Study Guide: Binder Edits Against a CutA Protein

The target is the divalent-cation tolerance protein CutA from Betaproteobacteria, and the sequence shown may be one domain of it. CutA proteins are small, widespread and typically trimeric.

Target sequence: MTTESGAPGAERELPRPQPVGVTPPDGLLLALTTIGSRQEAESTARTLLEERLVACANLLPGCRSLYLWQGALEEADETLVLFKTTRNRYRAFEERLRALHPYELPEIVAVSPDAVLPAYAAWVIGETRRRLAR

The site combines a helical stretch, from the target's Pro118 to Glu127, with a loop running from Arg129 to Arg134. Asn88, on another helix, lies at its edge. The helical part offers small and nonpolar residues (Ala119, Ala122, Trp123, Ile125), while the loop is rich in arginine (Arg129, Arg130, Arg134).

The binder is a 74-residue miniprotein whose two main helices both face this site. In the starting model, Glu23, Val26, Tyr30 and Glu33 contact the target from the first helix. Ile50, Met53, Asp57, Glu60 and Glu67 do so from the second.

Starting binder: SLSSWSPEQKDAFEVELQLAEQELAVGRRYLAEARALYPDESLEGVYEAISAMLGEDDDEIEELKEELAEARAQ

Backbone model:
């Protein structure tokens, strides 16, 4: 009689999960901020576009913000702005946005998209390329 | 002009050109992917517009690289 154990579960390795940073589309970031007035949000976005730090800005008014600050619950009506930019431009974008932003501690958050329509990505990169000064 | 720049300024400018080249290379890779995934003839106008935008930047970079090489030879 065989003493074989038919126990499965020897190692059957699942595909190795992708490490963070291996799969993001090269070069693109979706960045957001919130600004208390739509006029200031629009002025800020126009400046960043003119300076080619972002390719697109979506302004979404009607953002109701609730947050804790120095132990108190705070509430504000804000405009949410979604920017499309690139990893290469992000530090310049962040520094410029911080300087333009009306708050002392602005919300500036960026995420790397898992997927982007490729023609759109190419367009974003082209619209945000560095200006080369002579 | 570039010929009046210090060696340090020329070196820094070369780095900026390299970064610009890297940016455009990523854009070209995405455009190639778009053509491969969505080869519809009706989209070619969009692809050509994006390609023209990236190509203008490539030409500018090549011109500046030649100018920098000339300035370094002075």
């Amino acid at each position: 009689m065989t003493t074989e154990s038919g126990a499965p579960g020897a190692e059957r390795e699942l595909p190795r999960p992708q490490p963070v940073g291996v799969t993001p589309p090269d070069g693109l970031l979706l960045a957001l901020t919130t600004i208390g007035s739509r006029q200031e949000a629009e002025s800020t976005a126009r400046t960043l576009l003119e300076e080619r730090l972002v390719a697109c800005a979506n302004l979404l008014p009607g953002c109701r913000s609730l947050y804790l600050w120095q132990g108190a619950l705070e509430e504000a009506d804000e405009t949410l702005v979604l920017f499309k930019t690139t990893r290469n431009r992000y530090r310049a974008f962040e520094e410029r946005l911080r300087a333009l932003h009306p708050y002392e501690l602005p919300e500036i958050v960026a995420v790397s998209p898992d997927a982007v329509l490729p023609a759109y990505a190419a367009w974003v990169i082209g619209e945000t390329r560095r200006r080369l000064a002579r | 002009s570039l010929s009046s720049w210090s060696p340090e300024q020329k070196d820094a400018f070369e780095v900026e050109l390299q970064l610009a080249e890297q940016e455009l290379a990523v854009g070209r890779r995405y455009l190639a992917e778009a053509r491969a995934l969505y080869p519809d003839e009706s989209l070619e106008g969009v692809y050509e517009a994006i390609s023209a935008m990236l190509g203008e930047d490539d030409d500018e970079i090549e011109e500046l690289k030649e100018e920098l090489a000339e300035a370094r030879a002075q």

Every structure and ranking below is a model's computed view of the interface, not a laboratory finding. Whether any of these designs really binds is unknown.

Each trial edits the template, meaning the best design so far. An edited design that ranks higher becomes the new template; otherwise the template stays. Try to guess each outcome before reading the answer.

1. Q: Asp57, on the binder's second helix, packs against the target's Arg129 and forms a salt bridge with it. What does tryptophan in place of Asp57 do?
A: The design ranks far higher and becomes the template. Trp57 still packs on the target's Arg129 and now also reaches Ile125 and Gly126. The likely reason is that a large aromatic side chain covers more nonpolar surface, which seems to outweigh the lost salt bridge.

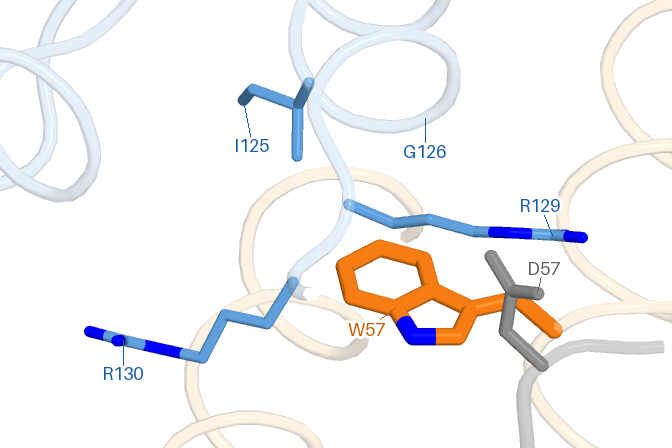
Close-up of tryptophan in place of Asp57, with the old side chain in gray, the new one in orange and the target's Ile125, Gly126, Arg129 and Arg130 in blue. In every panel, a dashed line is a polar contact in that particular model; the text counts only contacts that most of the models share.

2. Q: Three edits come together: tryptophan in place of Val26, valine in place of Gly27 and tyrosine in place of Ile50. Val26 packs on the target's Asp26 and Ile125, Gly27 only grazes Ala122 and Ile125, and Ile50 packs on Ala119, Ala122 and Trp123. How does the design fare?
A: Predicted affinity decreases sharply, and the template stays. The model no longer places the binder with any certainty, so there are no new contacts to interpret. All three replacements are bulkier, so crowding against the target's helix is a reasonable inference, but the trial can't say which edit matters most.

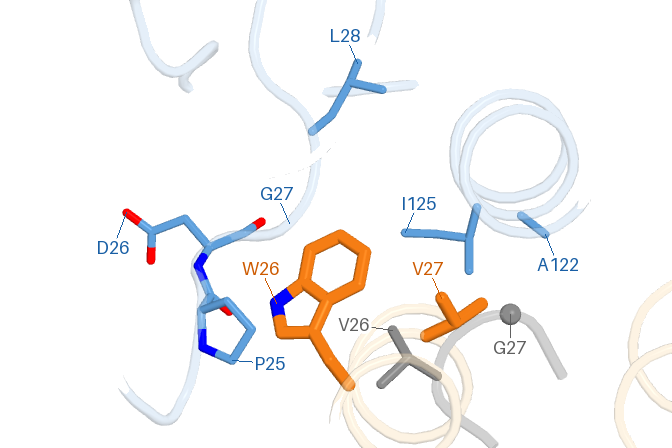
Close-up of tryptophan in place of Val26 and valine in place of Gly27, with the target's Pro25, Asp26, Gly27, Leu28, Ala122 and Ile125.

3. Q: Glu60, one turn beyond Trp57 on the second helix, has only light contact with the target's Arg129 and Leu132 in this template. What follows from tyrosine in place of Glu60?
A: The design ranks about level with the template, which stays. Tyr60 forms a hydrogen bond to the backbone of the target's Leu132, while Trp57 loses its packing on Ile125. The gain and the loss may roughly cancel.

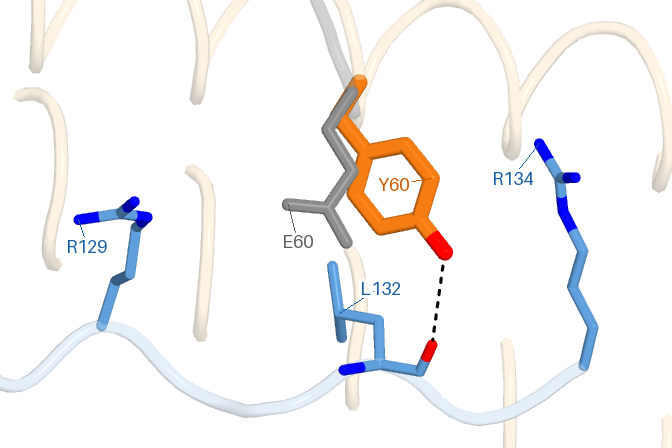
Close-up of tyrosine in place of Glu60, with the target's Arg129, Leu132 and Arg134.

4. Q: Consider alanine in place of Glu23, histidine in place of Arg29 and phenylalanine in place of Glu67. Glu23 packs on the target's Asn88 and Arg130 and has a salt bridge with Arg130; Glu67 has one with Arg134; Arg29 has no steady contact. What is the combined effect?
A: The trio is expected to reduce affinity by a large margin, so the template is unchanged. Ala23 makes only slight contact with Asn88 and Ile125, Phe67 packs on Arg134, and His29 still has no steady partner. Elsewhere, the binder's Leu17 loses Leu132. Losing two negative charges that face arginines probably hurts, though the edits can't be separated.

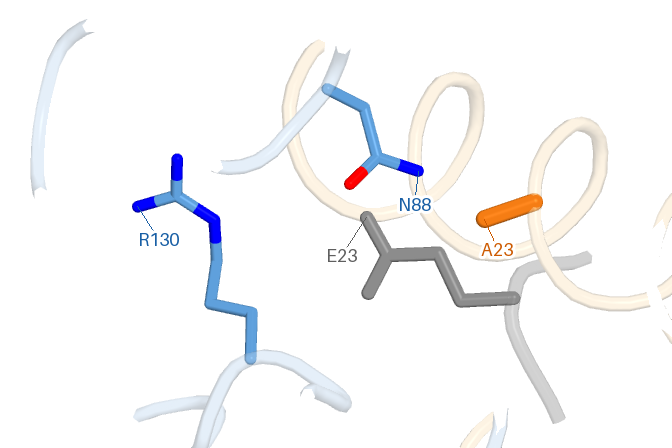
Close-up of alanine in place of Glu23, with the target's Asn88 and Arg130.

5. Q: Tyr30, midway along the first helix, packs on the target's Pro118, Ala121, Ala122 and Ile125. Does phenylalanine in place of Tyr30 change much?
A: No: predicted affinity is about the same, and the template stays. Phe30 packs on the same four residues. The aromatic ring appears to do the work here, with the hydroxyl adding little.

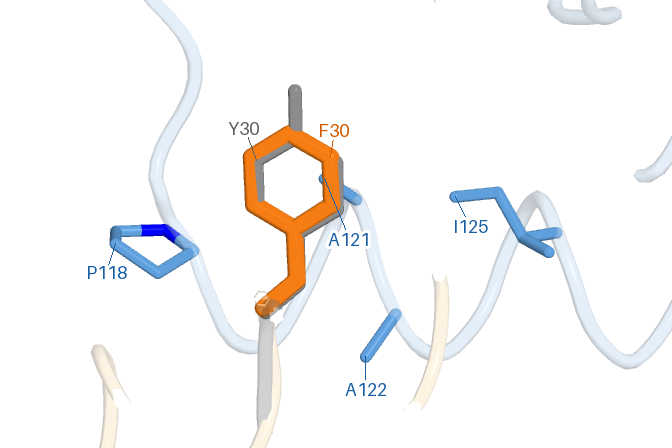
Close-up of phenylalanine in place of Tyr30, with the target's Pro118, Ala121, Ala122 and Ile125.

6. Q: Leu64, toward the far end of the second helix, packs on the target's Leu132 and Arg134. What does glycine in place of Leu64 do?
A: It ranks higher, and the glycine is carried forward in a new template. Gly64 keeps only a faint touch on Arg134, and the neighboring Glu63 loses a salt bridge with that same arginine. The contacts do not explain the improvement, since on paper the interface has lost some.

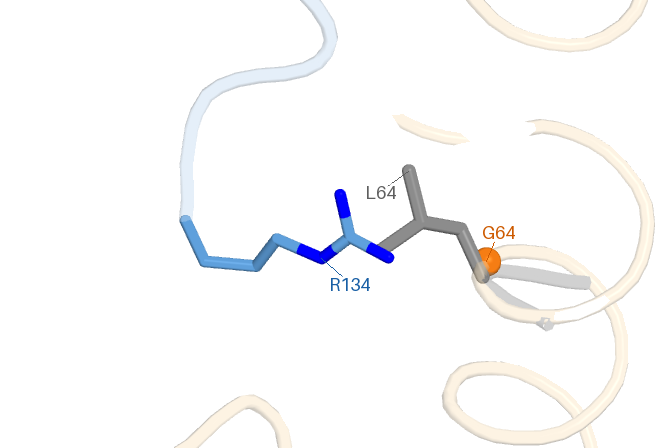
Close-up of glycine in place of Leu64, with the old binder laid onto the new pose and the target's Arg134 shown.

7. Q: Glu33, on the first helix, packs on the target's Pro118. How does leucine in place of Glu33 compare?
A: The two designs rank about equally, and the template remains. Leu33 packs on Pro118 just as the glutamate does. With no charged partner in contact at this spot, the negative charge seems to matter little.

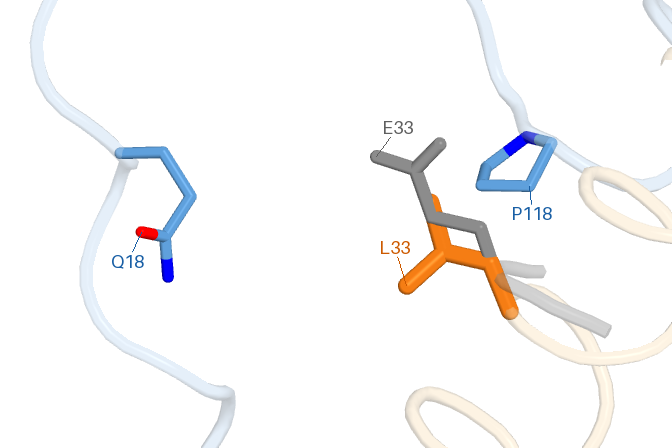
Close-up of leucine in place of Glu33, with the target's Gln18 and Pro118.

8. Q: Now take phenylalanine in place of Glu16, lysine in place of Glu23 and arginine in place of Leu37. Glu16 and Glu23 both form salt bridges with the target's Arg130, Glu23 also packs on Asn88, and Leu37 just brushes Pro118. What is the result?
A: The design ranks far lower, and the template holds. There are new contacts: Lys23 hydrogen-bonds to Thr86, Asn88 and Thr128, Phe16 packs on Arg130 and Leu132, and Arg37 packs on Gly21 and Pro118. However, the binder's Leu17 and Leu19 lose Leu132 and Arg130. A likely factor is that both negative charges facing Arg130 are gone, although the edits were tried only as a set.

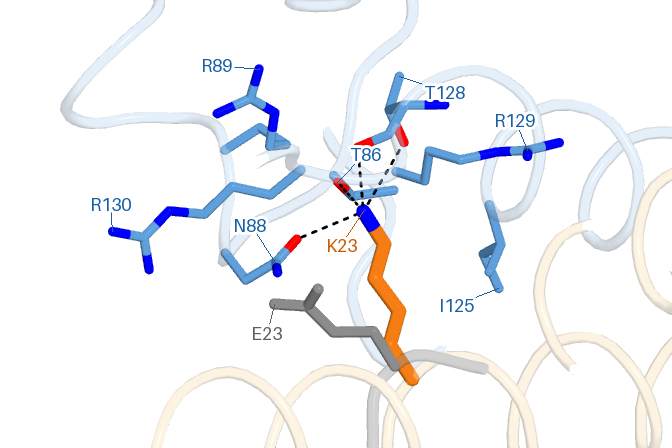
Close-up of lysine in place of Glu23, with the target's Thr86, Asn88, Arg89, Ile125, Thr128, Arg129 and Arg130.

9. Q: Trp57 packs on the target's Ile125, Gly126 and Arg129. Can another aromatic, phenylalanine in place of Trp57, stand in for it?
A: Not fully: predicted affinity decreases, and tryptophan stays in the template. Phe57 packs on Arg129 alone. Ala20 gains packing on Leu132, and Glu23 gains a hydrogen bond to the backbone of Arg130, but these do not make up the difference. The smaller ring probably covers too little surface.

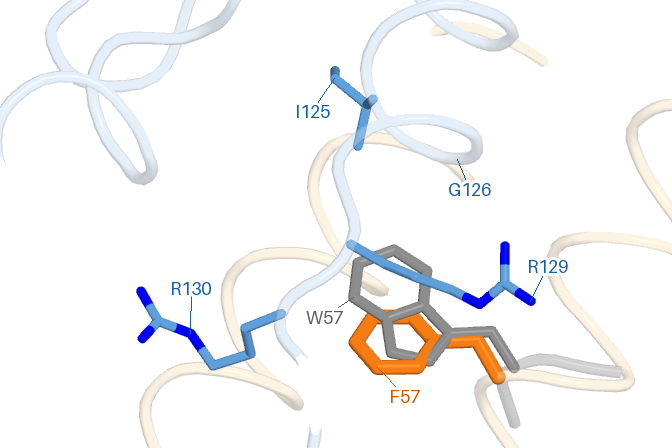
Close-up of phenylalanine in place of Trp57, with the target's Ile125, Gly126, Arg129 and Arg130.

10. Q: Phenylalanine goes in place of Leu31, lysine in place of Tyr38 and lysine in place of Glu60. Leu31 hardly meets the target's Ala122, Tyr38 packs on Leu117 from the loop between the helices, and Glu60 now holds a salt bridge with Arg129. Where does this design rank?
A: It ranks lower, so nothing is carried forward. Phe31 touches Ala122 as lightly as before, Lys38 finds no steady contact, and Lys60 has only slight contact with Leu132 and Arg134. Ile50 also loses Ala122. Placing positive charge near the target's arginines is a plausible cause, but the blame can't be divided.

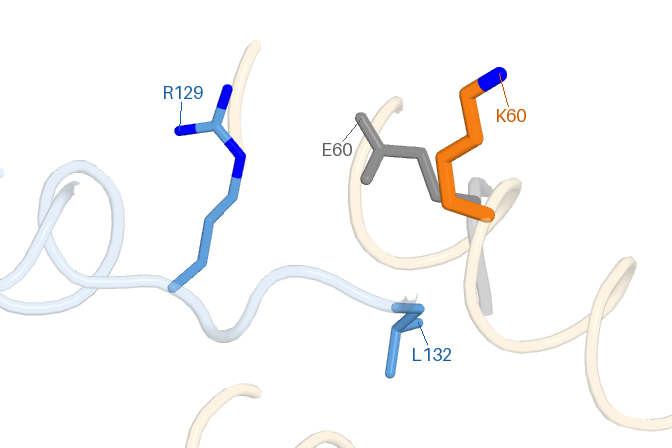
Close-up of lysine in place of Glu60, with the target's Arg129 and Leu132.

11. Q: What if tyrosine replaces Glu23, threonine replaces Glu33 and tryptophan replaces Glu56? Glu23 packs on the target's Asn88 and Arg130 and pairs with Arg130 in a salt bridge, Glu33 packs on Pro118, and Glu56 is only in passing contact with Arg129.
A: A large drop in predicted affinity follows, and the template stands. The modelled placement is too uncertain to show what the new residues touch. All three edits remove negative charge, which may weaken the match to an arginine-rich surface, but none can be singled out.

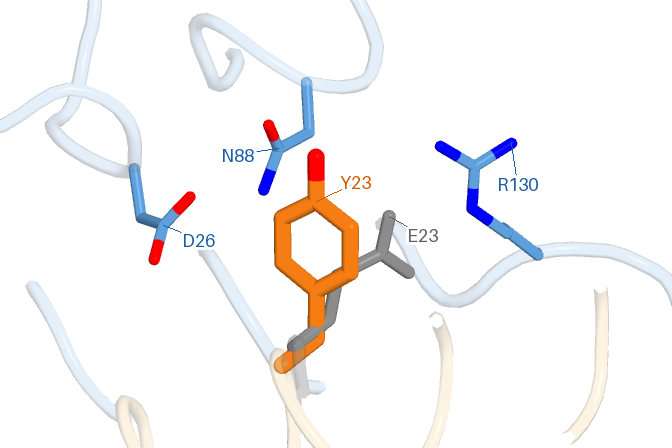
Close-up of tyrosine in place of Glu23, with the variant laid onto the earlier design's pose and the target's Asp26, Asn88 and Arg130 shown.

12. Q: Back at position 57, where tryptophan packs on the target's Ile125, Gly126 and Arg129, what does serine in place of Trp57 do?
A: It is expected to reduce affinity greatly, and the template keeps its tryptophan. Ser57 has only marginal contact with Arg129. Glu23 gains a hydrogen bond to the backbone of Arg130, and Glu56 replaces Glu60 as the salt-bridge partner of Arg129. Those polar gains do not compensate, probably because a small polar side chain leaves the nonpolar patch uncovered.

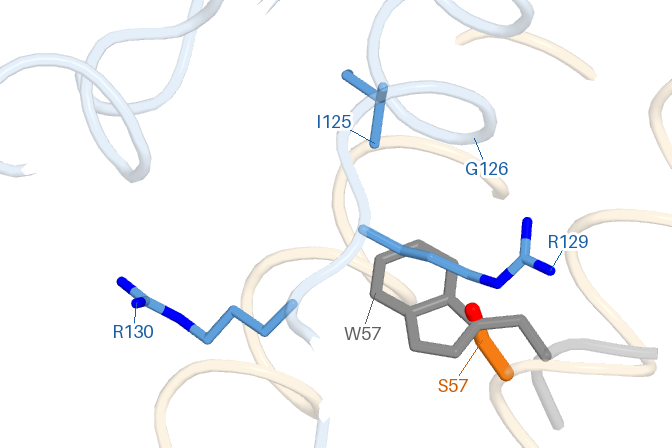
Close-up of serine in place of Trp57, with the target's Ile125, Gly126, Arg129 and Arg130.

13. Q: Three edits fall on residues with no steady target contact: proline in place of Ser42, in the loop between the helices, and serine in place of Ala49 and histidine in place of Asp58, both on the second helix. Do they matter?
A: Together they rank higher, and all three are carried into a new template. None of the new residues gains a steady contact either, so the interface does not explain the result. An effect on the binder's own fold is possible but not shown, and no single edit can claim the credit.

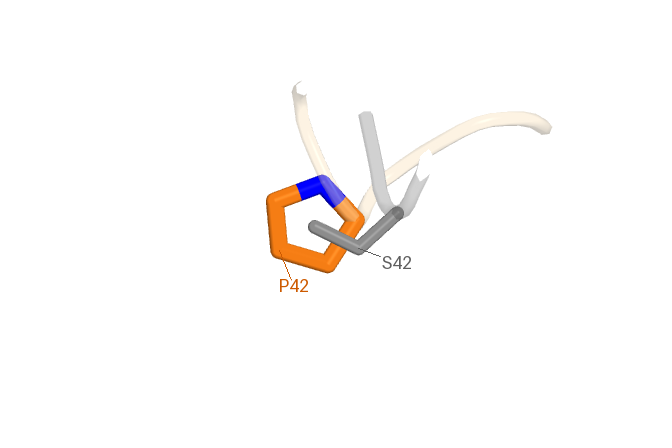
Close-up of proline in place of Ser42, with no target residue close enough to be drawn.

14. Q: Tyrosine replaces Leu17, isoleucine replaces Leu19 and aspartate replaces Glu67. Leu17 packs on the target's Leu132, Leu19 on Arg130, and Glu67 forms a salt bridge with Arg134. What happens?
A: The design ranks far lower, leaving the template in place. Tyr17 and Ile19 keep their predecessors' partners, but Asp67 has no steady contact. Phe13 shifts from Leu132 to Ala133, and Trp57 loses Gly126. Aspartate's shorter side chain may fail to reach Arg134, though the other two edits could contribute.

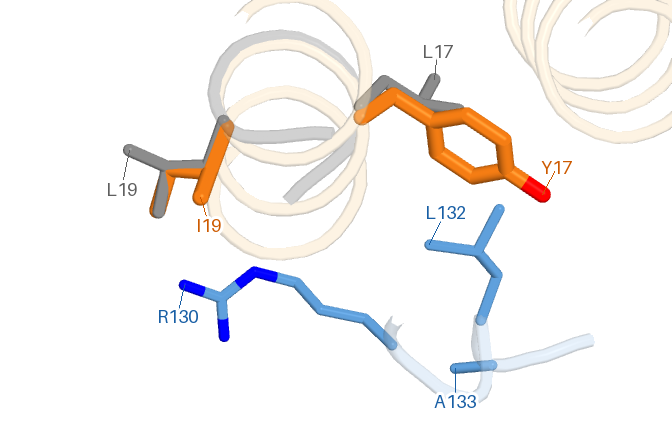
Close-up of tyrosine in place of Leu17 and isoleucine in place of Leu19, with the old binder laid onto the new pose and the target's Arg130, Leu132 and Ala133 shown.

15. Q: Next come aspartate in place of Leu17, alanine in place of Val26 and arginine in place of Met53. Leu17 packs on the target's Leu132, Val26 on Ile125, and Met53 on Trp123, Gly126 and Glu127. How does the set perform?
A: Predicted affinity decreases, and the template is kept. Asp17 still packs on Leu132, but Ala26 has only faint contact with Asp26 and Ile125. Arg53 forms a salt bridge with Glu127 yet sits near the target's Arg52 and Arg129. That like-charge crowding may be one cost among several.

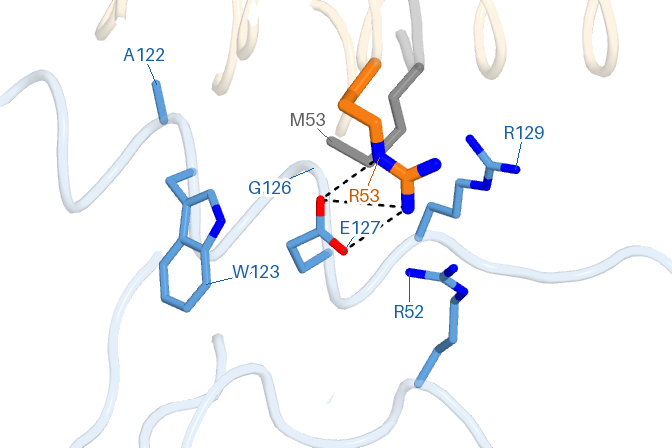
Close-up of arginine in place of Met53, with the target's Arg52, Ala122, Trp123, Gly126, Glu127 and Arg129.

16. Q: Glu63, near the end of the second helix, makes slight contact with the target's Arg134. What does aspartate in place of Glu63 change?
A: Its rank is nearly the same, so the template stays. Asp63 touches Arg134 just as lightly, although the predicted pose shifts somewhat. Keeping the charge at a marginal position probably explains the small effect.

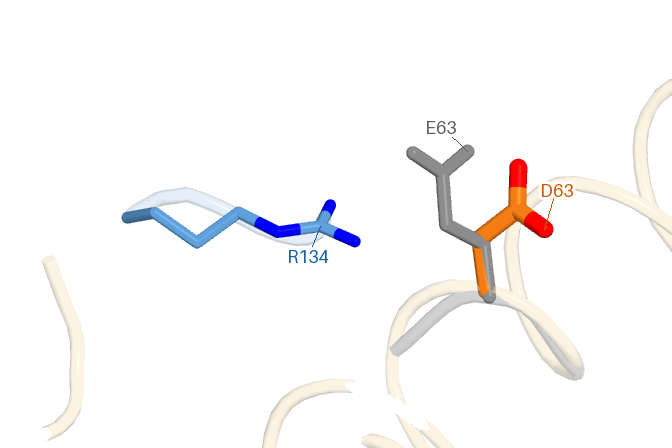
Close-up of aspartate in place of Glu63, with the old binder laid onto the new pose and the target's Arg134 shown.

17. Q: Gly27, on the first helix, has only slight contact with the target's Ala122 and Ile125. What does arginine in place of Gly27 bring?
A: The design ranks far lower, and the glycine stays. Arg27 makes a salt bridge with the target's Asp26, hydrogen bonds to the backbone of Ile125 and Thr128, and packing on Ile125. Meanwhile Val26 loses Ile125, Glu33 loses Pro118 and Leu2 loses Arg134. A long side chain where there was none probably disturbs its neighbors.

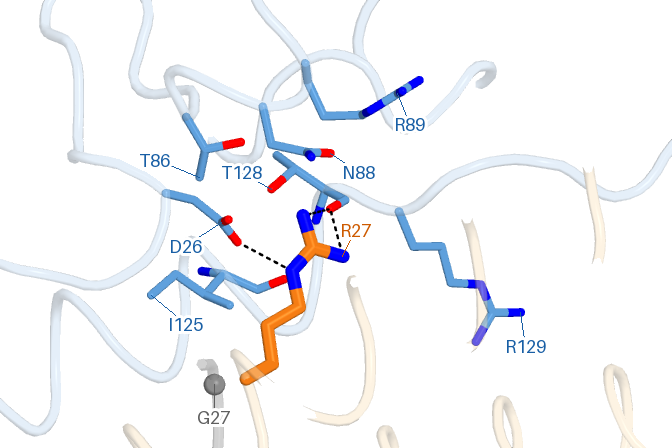
Close-up of arginine in place of Gly27, with the target's Asp26, Thr86, Asn88, Arg89, Ile125, Thr128 and Arg129.

18. Q: Consider aspartate in place of Glu23, alanine in place of Met53 and lysine in place of Glu67. Glu23 packs on the target's Asn88 and Arg130 and has a salt bridge with Arg130, Met53 packs on Trp123, Gly126 and Glu127, and Glu67 has a salt bridge with Arg134. What is the outcome?
A: This trio is expected to reduce affinity strongly, and the template remains. Asp23 packs on and hydrogen-bonds to Asn88 but no longer reaches Arg130. Ala53 keeps only a hydrogen bond from its backbone to Arg129, and Lys67 has no steady contact. Lost charge pairing and lost nonpolar bulk are both plausible causes, and they can't be separated.

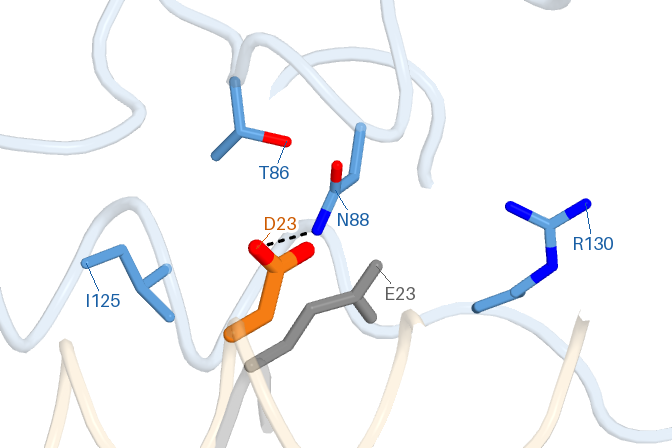
Close-up of aspartate in place of Glu23, with the target's Thr86, Asn88, Ile125 and Arg130.

19. Q: Glu33 packs on the target's Pro118. What does methionine in place of Glu33 do?
A: The design ranks about the same, and the template is retained. Met33 packs on Pro118 and also on Val22. The extra nonpolar contact seems to bring little, in keeping with the leucine result at this position.

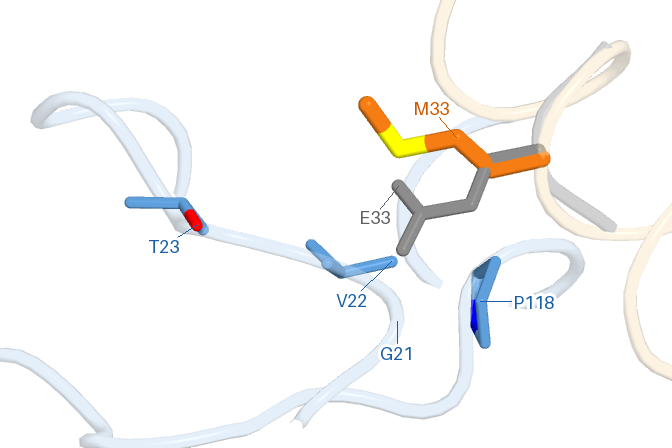
Close-up of methionine in place of Glu33, with the target's Gly21, Val22, Thr23 and Pro118.

The best design overall is the template set in trial 13. It carries Trp57, Gly64, Pro42, Ser49 and His58, and it ranks far higher than the starting design.

Final binder: SLSSWSPEQKDAFEVELQLAEQELAVGRRYLAEARALYPDEPLEGVYESISAMLGEWHDEIEEGKEELAEARAQ

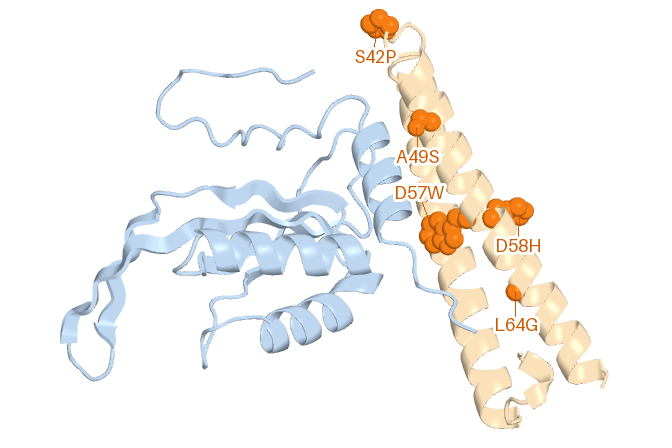
The whole final complex, with the target in pale blue, the binder in pale orange and the side chains that differ from the start as orange spheres.

What does this target want from a binder? The predictions favor a large aromatic at position 57, over the target's Ile125, Gly126 and Arg129. Tryptophan ranks above phenylalanine, and aspartate and serine fall far behind. Position 30 also suits an aromatic, and tyrosine and phenylalanine do equally well there.

Around the target's arginines, the predictions lean toward negative charge. Glu23 faces Arg130 and Glu67 faces Arg134, and every design that replaced either one ranked far lower. Those edits always came in groups, so this lesson is suggestive, not proven. Position 60 is looser: tyrosine matches glutamate, while lysine appeared only within a weaker set.

Nonpolar side chains at positions 17, 26, 50 and 53 fit the surfaces they meet, but these too were changed only in combination. Position 33 accepts glutamate, leucine or methionine.

The predictions advise against arginine at position 27, where glycine sits close to the target, and against trading the tryptophan at 57 for something small. They also favor glycine over leucine at 64 and the joint change at 42, 49 and 58, for reasons the contacts do not reveal. A new contact is no guarantee of a better rank: several designs gained hydrogen bonds or salt bridges and still fell.